Client: The target is an acyl carrier protein from Actinomycetes: MSENPVVRDVDTVNESEVFDGIVSMLAEMLAEFDVDPSEIGRDTEFHDDLEMESIDLVALSGLLRERWGDQVNFAQFIAGMELEQIMHVTVGQLVRFVVDSVNNPSPGGEDQP

The starting nanobody, numbered sequentially along its chain, is: QVQLVESGGGLVQAGGSLRLSCAASGSIFNIIVSGWYRQAPGKQRELVATIYDDGRADYADSVKGRFTISRDNAKNTVYLQMNSLKPEDTAVYYCRHLLAARTVFEDYWGQGTQVTVSS

This is the structural model for those sequences.
Amino acid sequence: MSENPVVRDVDTVNESEVFDGIVSMLAEMLAEFDVDPSEIGRDTEFHDDLEMESIDLVALSGLLRERWGDQVNFAQFIAGMELEQIMHVTVGQLVRFVVDSVNNPSPGGEDQP
Amino acid sequence: QVQLVESGGGLVQAGGSLRLSCAASGSIFNIIVSGWYRQAPGKQRELVATIYDDGRADYADSVKGRFTISRDNAKNTVYLQMNSLKPEDTAVYYCRHLLAARTVFEDYWGQGTQVTVSS
Repeated sequence: MSENPVVRDVDTVNESEVFDGIVSMLAEMLAEFDVDPSEIGRDTEFHDDLEMESIDLVALSGLLRERWGDQVNFAQFIAGMELEQIMHVTVGQLVRFVVDSVNNPSPGGEDQP
Repeated sequence: QVQLVESGGGLVQAGGSLRLSCAASGSIFNIIVSGWYRQAPGKQRELVATIYDDGRADYADSVKGRFTISRDNAKNTVYLQMNSLKPEDTAVYYCRHLLAARTVFEDYWGQGTQVTVSS
């Protein structure tokens, strides 16, 4: 007799659902511009391809946190990047970051005085 | 033009403490990440401590438990409290602010302050 453990992935996400969610957010944010959401792919760059400014990325980060929780920290995402890397961030990189943040939450940073 | 100015460095005996400050000489806003880095002679610059806009902090393993990063959001000033200093902590310490300006991200670095820990 073998045990059949039921593994339930509560509060986890996969790349496809996160990608679709981000594309939906971008479609809403960019509704007044000539951006076709069906042309957004994982290699799409926020700055060069979608003409998003840094303040738009900060706004997007708020939507990510609202949808997937406080563990999705955009500041942490870009903290280790040089400015050149930040200028070329792609939708796929952000998707990966969100997936990792939701599925492998860190215990949160220590509060510091 | 924004300049970051570190202060609080100096010569201290092992086991001692120093508090570094990093102040901006102009108006800055929308700081996303602040951090302290250090570079010892002949070594690559390394991250020491980071504080994010939500108040979380991360530390290099070599300083965890001895160093504390903090910031005063009203003054856009970041601090590094360094306790139980070791000779290995001898380095030039640099502060960094990464901020979301209106159209682009901007990266500001200080000129550095020397910390020397004698055995």

Consultant: Every structure and outcome here is a computed prediction, with no lab measurement behind it.

Client: The first trial is G55F+T103V. Binder Gly55 in CDR2 has no steady contact, while Thr103 in CDR3 touches target Glu53 and pairs backbones with Ser54. What happens?

Consultant: Predicted binding is essentially unchanged, so the starting design remains the parent sequence. Phe55 finds no partner, and Val103 keeps the same contacts, probably because backbone pairing does not need threonine's hydroxyl.

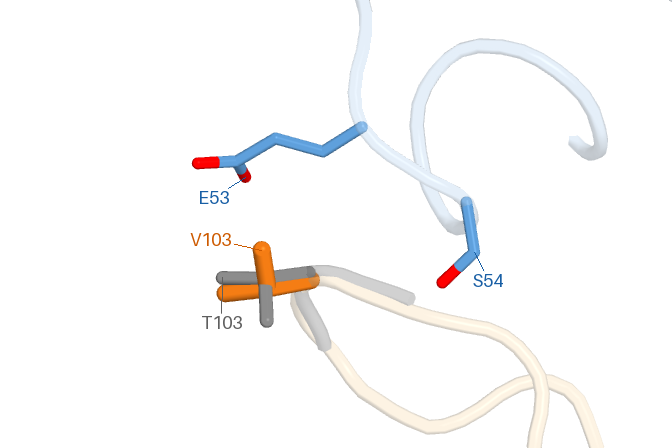
T103V beside target Glu53 and Ser54, with the old side chain gray, the new one orange and target residues blue. In every panel, a dashed line is a polar contact in that particular model; only those that persist from model to model count as bonds in the text.

Client: What about V33F+V104R? Binder Val33 in CDR1 rests on target Ala75 and Ala79, and the binder's Val104 backbone hydrogen-bonds to target Ser54.

Consultant: The pair is expected to help, and it enters the parent sequence. Arg104 keeps the backbone bond, Phe33 additionally reaches target Ile78, and binder framework residues Tyr37 and Leu47 engage target Ala79. The larger ring plausibly covers this nonpolar helix face better, though neither swap is tested alone.

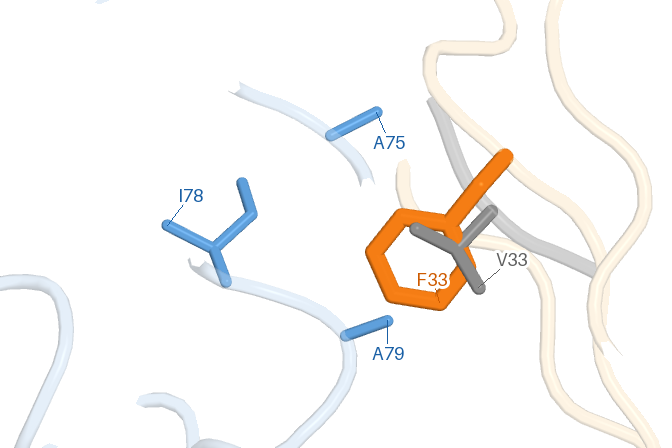
V33F beside target Ala75, Ile78 and Ala79.

Client: And G55L+D107S? Binder Gly55 has no lasting partner, and Asp107 in CDR3 lies against target Leu83.

Consultant: That is a large predicted loss. Leu55 makes no steady contact, and Ser107 only grazes target Leu83. Reduced packing or lost glycine flexibility may contribute, but the contacts hardly explain the size of the drop.

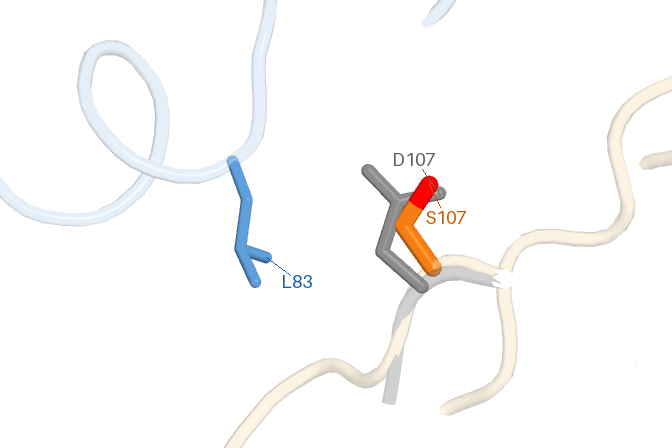
D107S beside target Leu83.

Client: How does F33M+F105Y fare? Binder Phe33 covers target Ala75, Ile78 and Ala79; binder Phe105 in CDR3 sits against target Ser54, Leu57 and Ile86.

Consultant: The modelled interface deteriorates sharply. Met33 misses target Ile78, while Tyr105 trades target Leu57 for Leu83, Met87 and a hydrogen bond to His47. Losing the ring at 33 may be the cost, though the swaps are not separated.

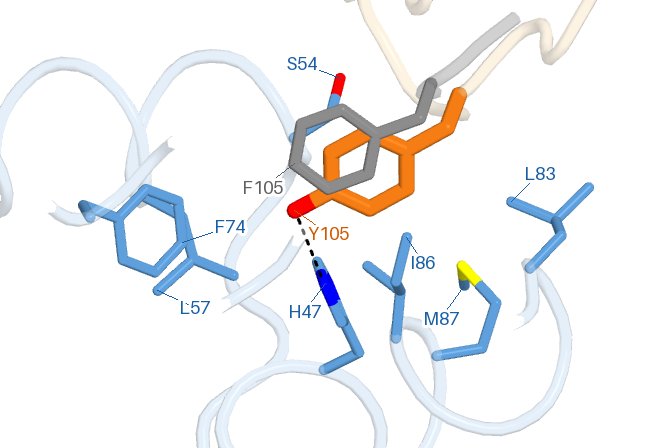
F105Y among target His47, Ser54, Leu57, Leu83, Ile86 and Met87.

Client: Next is G55E+L98Y. Binder Gly55 is free of steady contacts, and Leu98 in CDR3 meets target Ile78 and Ile86.

Consultant: This is expected to be a much weaker binder. Glu55 finds no partner, and Tyr98 adds target Leu83 to the existing contacts. A bulky ring with a polar tip may suit this greasy patch poorly, although the contacts show no clear cause.

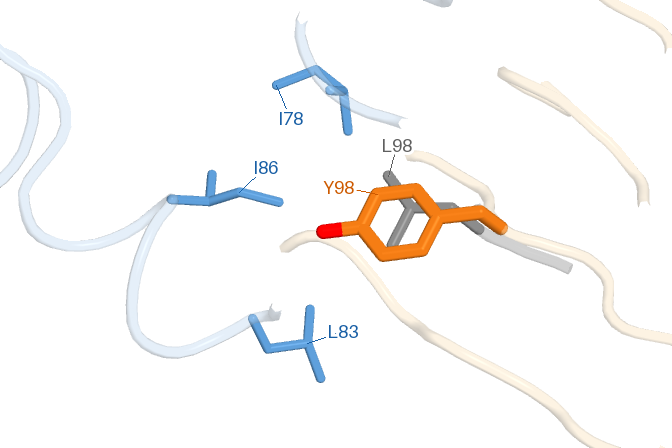
L98Y beside target Ile78, Leu83 and Ile86.

Client: What of T103R+F105H? Binder Thr103 touches target Glu53 and pairs with the Ser54 backbone; binder Phe105 contacts target Ser54, Leu57 and Ile86.

Consultant: Together they are predicted to diminish binding greatly. Arg103 loses the backbone pairing and merely brushes the target, and His105 loses target Leu57. The smaller, more polar histidine may anchor the loop too loosely to hold position 103 in place.

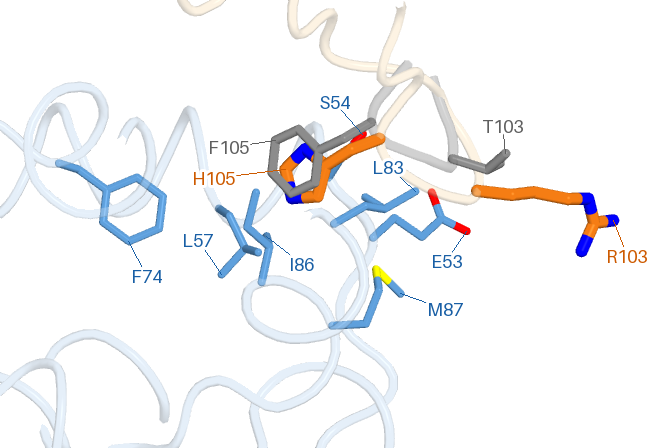
F105H and T103R near target Glu53, Ser54, Leu57 and Ile86.

Client: Take R56K+A57H+L98W. In CDR2, Arg56 hydrogen-bonds to the target's Asp70 backbone and Ala57 skims target Gly108. Binder Leu98 touches target Ile78 and Ile86.

Consultant: The combination is expected to hurt badly. Neither Lys56 nor His57 holds a contact. Trp98 additionally reaches target Ser54, but binder Ile32, Tyr52 and Thr103 each lose packing. The big indole may disturb the fit, and the missing arginine bond could also matter.

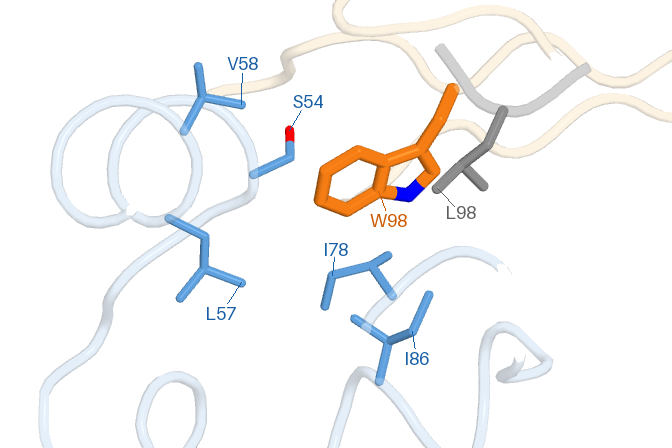
L98W among target Ser54, Leu57, Val58, Ile78 and Ile86.

Client: And F33I+G55Y? Binder Phe33 lies across target Ala75, Ile78 and Ala79, while binder Gly55 has no regular contact.

Consultant: A large loss is predicted. Tyr55 stays unengaged and Ile33 touches the same residues, but binder Ile32, Leu47 and Tyr52 each give up a contact. A branched side chain may support the surrounding interface less well than a flat ring.

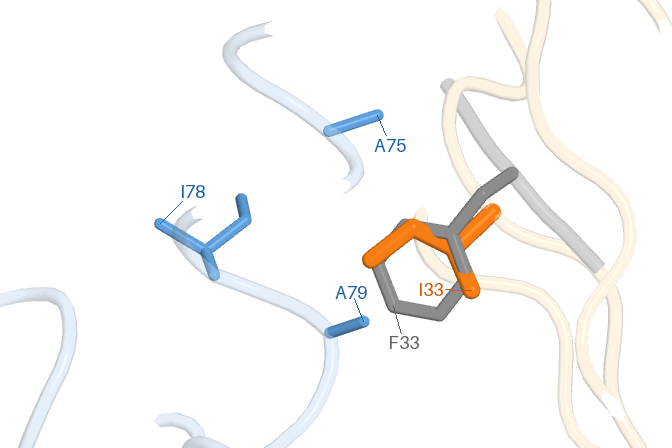
F33I beside target Ala75, Ile78 and Ala79.

Client: What does R96F+R102Y do? In CDR3, Arg96 hydrogen-bonds to the target backbone at Ala79 and Met81, and binder Arg102 forms a salt bridge with target Glu53.

Consultant: It is expected to hurt severely. The binder cannot be placed reliably, so its new contacts are unknown. Phenylalanine cannot donate arginine's hydrogen bonds at the end of the target helix, a plausible cause, though the charge at 102 disappears too.

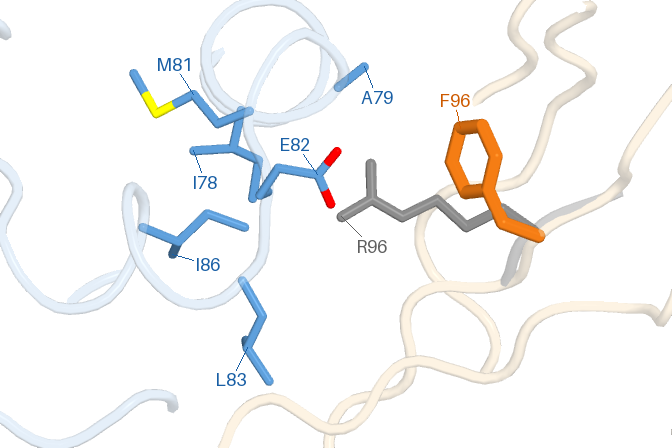
R96F laid onto the parent's pose, near target Ile78, Ala79, Met81 and Glu82.

Client: Consider F33V+R104P. Binder Phe33 rests on target Ala75, Ile78 and Ala79, and binder Arg104 bonds through its backbone to target Ser54.

Consultant: The modelled interface deteriorates greatly. Val33 scarcely reaches target Ala79, and Pro104 exchanges the backbone bond for contact with target His47 and Met87. Valine probably covers too little, while proline, which lacks an amide hydrogen, may reshape the loop.

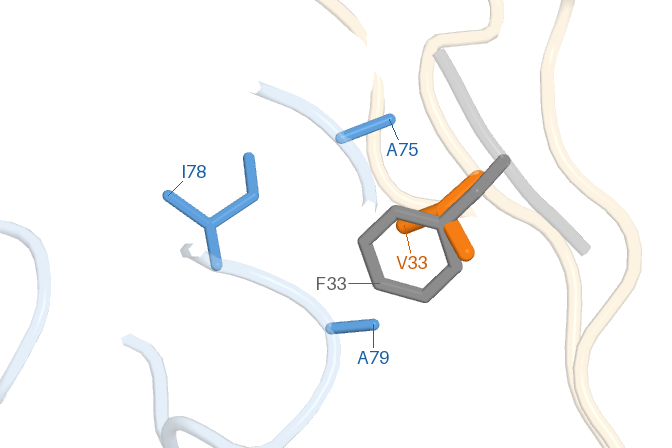
F33V beside target Ala75, Ile78 and Ala79.

Client: How about R56K+F105W+D107S? Binder Arg56 bonds to the target's Asp70 backbone, binder Phe105 meets target Ser54, Leu57 and Ile86, and binder Asp107 touches target Leu83.

Consultant: That is expected to be a far weaker binder. Trp105 spreads widely and hydrogen-bonds to target His47, Ser107 still touches target Leu83, and Lys56 loses the backbone bond. That loss or crowding by tryptophan may outweigh the broader contact.

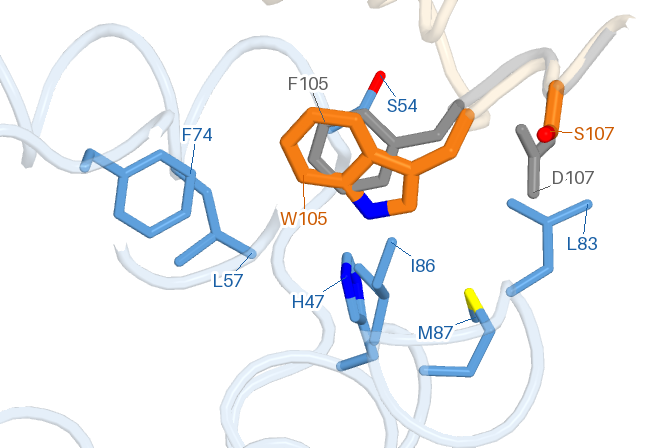
F105W and D107S near target His47, Ser54, Leu57, Leu83 and Ile86.

Client: Next is A100N+R102F+R104Q, all in CDR3. Ala100 grazes target Ser54 and Val58, binder Arg102 pairs with target Glu53, and binder Arg104 bonds by its backbone to target Ser54.

Consultant: These swaps are predicted to boost binding and join the parent sequence. Asn100 hydrogen-bonds to target Ser54 and settles against Val58. Binder Phe102 gives up the salt bridge but lies on target Ile55, with backbone bonds to it and Ser54. Binder Gln104 keeps its backbone bond. A closer fit around the start of this helix probably explains the shared gain.

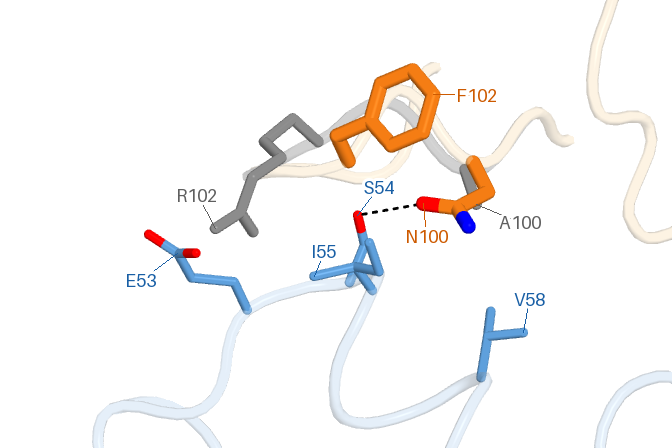
R102F and A100N beside target Glu53, Ser54, Ile55 and Val58.

Client: What follows from F105Y+D107L? Binder Phe105 still contacts target Ser54, Leu57 and Ile86, and binder Asp107 still meets target Leu83.

Consultant: A steep predicted loss follows. No dependable binding arrangement emerges, so there are no contacts to explain it.

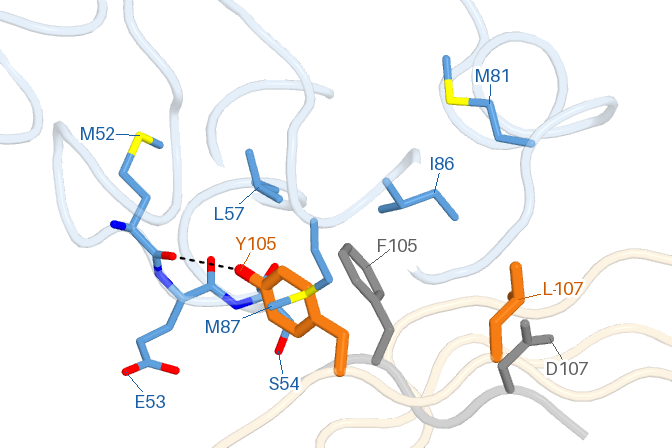
F105Y and D107L with target Glu53, Ser54, Leu57, Ile86 and Met87.

Client: And Y52D+R56K+R96K? Binder Tyr52 in CDR2 covers target Asn73, Ala75 and Gln76. Binder Arg56, near target Arg65, bonds to the Asp70 backbone, and binder Arg96 to the backbone of target Ala79 and Met81.

Consultant: This is predicted to diminish binding sharply. All three replacements make only glancing contact, and binder Arg45 loses its salt bridge to target Glu82, although binder Asp54 gains one with target Arg65. Lysine probably cannot reproduce arginine's reach and forked hydrogen bonding, nor aspartate the surface of tyrosine.

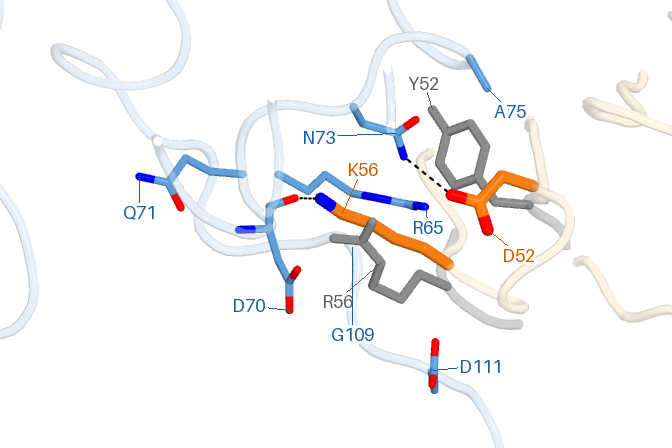
R56K and Y52D near target Arg65, Asp70, Asn73 and Ala75.

Client: What about F105Y+D107W? Again, binder Phe105 lies against target Ser54, Leu57 and Ile86, and binder Asp107 against target Leu83.

Consultant: It is expected to hurt a great deal. The binder docks differently, with Trp107 on target Ser54, Phe74, Ile78, Leu83 and Ile86, and binder Tyr105 displaced to target Glu53 and Ile55. Tryptophan seems to compete for the patch that position 105 normally fills.

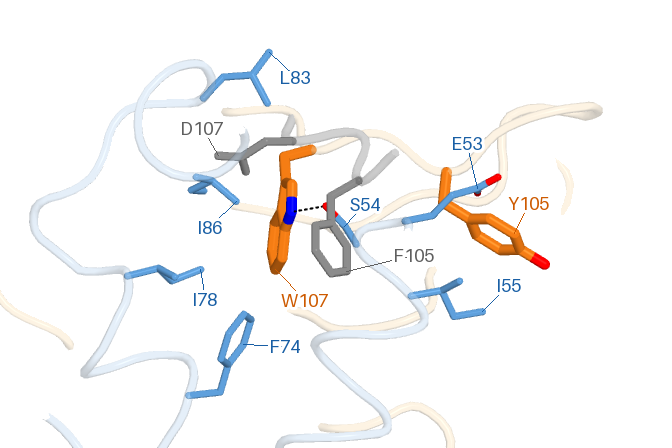
D107W and F105Y near target Glu53, Ile55, Ile78 and Ile86, with the old binder laid onto the new pose.

Client: How does L98F+F105N compare? Binder Leu98 touches target Ile78 and Ile86; binder Phe105 touches target Ser54, Leu57 and Ile86.

Consultant: The modelled interface deteriorates severely. Phe98 keeps leucine's partners, but Asn105 reaches only target Leu83, the pose shifts, and binder Arg96, Asn100 and Phe102 lose contacts. Small, polar asparagine likely leaves the hydrophobic patch underfilled.

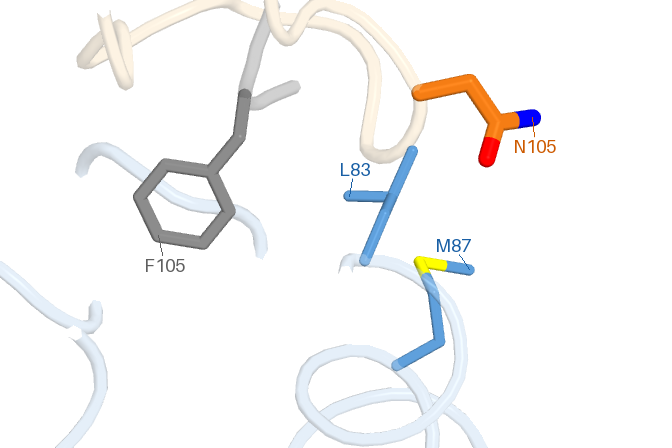
F105N near target Leu83 and Met87, with the old binder laid onto the new pose.

Client: Take F33M+T103Y. Binder Phe33 now rests on target Ile78 and Ala79; binder Thr103 touches target Glu53 and pairs backbones with Ser54.

Consultant: A much weaker binder is expected. Met33 retains only target Ala79, and Tyr103 touches target Glu53 without the backbone pairing. Either the thinner helix coverage or the looser loop could be responsible.

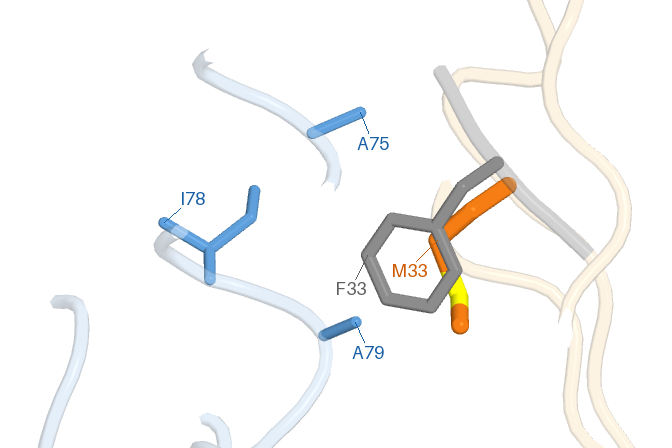
F33M beside target Ala75, Ile78 and Ala79.

Client: And F102L+F105Y? Binder Phe102 lies on target Ile55 and makes backbone bonds to it and Ser54; binder Phe105 meets target Ser54, Leu57 and Ile86.

Consultant: Predicted binding stays about level, and the parent sequence is kept. Leu102 retains the backbone bonds without the packing. Tyr105 leaves target Leu57, adds Leu83 and Met87, and hydrogen-bonds to His47. Tyrosine seems tolerable here, suggesting that its companion swaps drive the earlier losses.

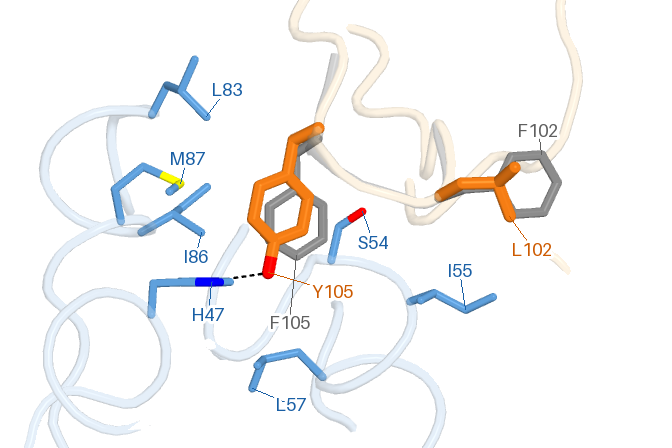
F105Y and F102L near target His47, Ser54, Ile55 and Ile86.

Client: What does N100I+T103R do? Binder Asn100 hydrogen-bonds to target Ser54 and touches Val58; binder Thr103 contacts target Glu53 and the Ser54 backbone.

Consultant: It gives a predicted gain and is carried forward. Ile100 rests on target Ser54 and Val58 without the hydrogen bond. Binder Arg103 forms salt bridges with target Glu53 and Asp56 and pairs backbones with Ser54 and Ile55, while binder Phe102 lets go. Matching these acidic residues probably helps. The earlier T103R trial has histidine at 105 and a different parent, so arginine's value likely depends on the surrounding loop.

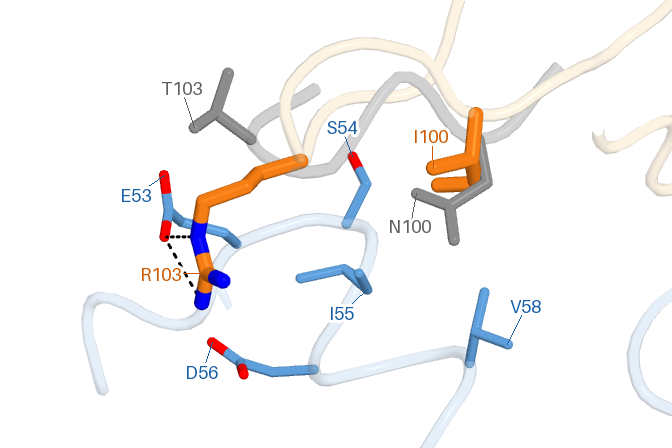
T103R and N100I beside target Glu53, Ser54, Ile55, Asp56 and Val58.

Client: Which design comes out best overall?

Consultant: That one, which is expected to be a far stronger binder than the start. It carries V33F+A100I+R102F+T103R+V104Q: QVQLVESGGGLVQAGGSLRLSCAASGSIFNIIFSGWYRQAPGKQRELVATIYDDGRADYADSVKGRFTISRDNAKNTVYLQMNSLKPEDTAVYYCRHLLIAFRQFEDYWGQGTQVTVSS

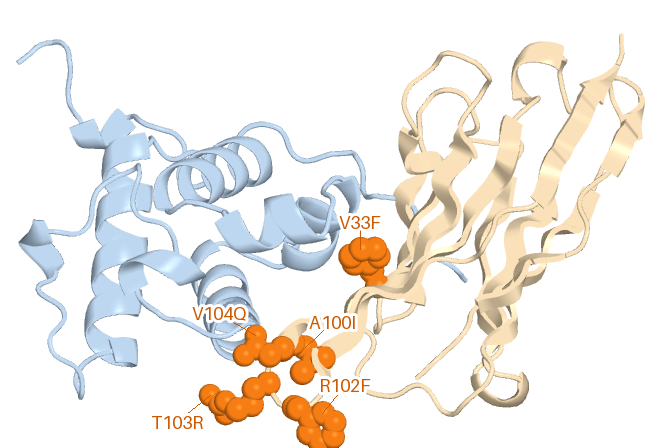
The whole final complex, with the target pale blue, the binder pale orange and side chains that differ from the start as orange spheres.

Client: So what does this target want from a binder?

Consultant: The swaps come in groups, so single-position preferences are inferences. The predictions favor well-fitted nonpolar cover for target Ala75, Ile78, Ala79 and Ile86, supplied by phenylalanine at binder position 33, leucine at 98 and phenylalanine at 105, where tyrosine can be tolerated. They also favor keeping binder Tyr52 and Asp107, with arginines at 56 and 96 to hydrogen-bond to the target backbone.

Around target Glu53 to Val58, they favor close backbone pairing with CDR3, a medium-sized side chain such as isoleucine at 100, and a well-supported arginine at 103 facing the acidic residues. Position 102 appears more forgiving, glutamine serves at 104, and side chains added at 55 find no partner. They argue against smaller residues at 33, aromatics at 98, proline at 104, small polar residues at 105, bulky hydrophobics at 107, and lysine in place of the arginines at 56 and 96.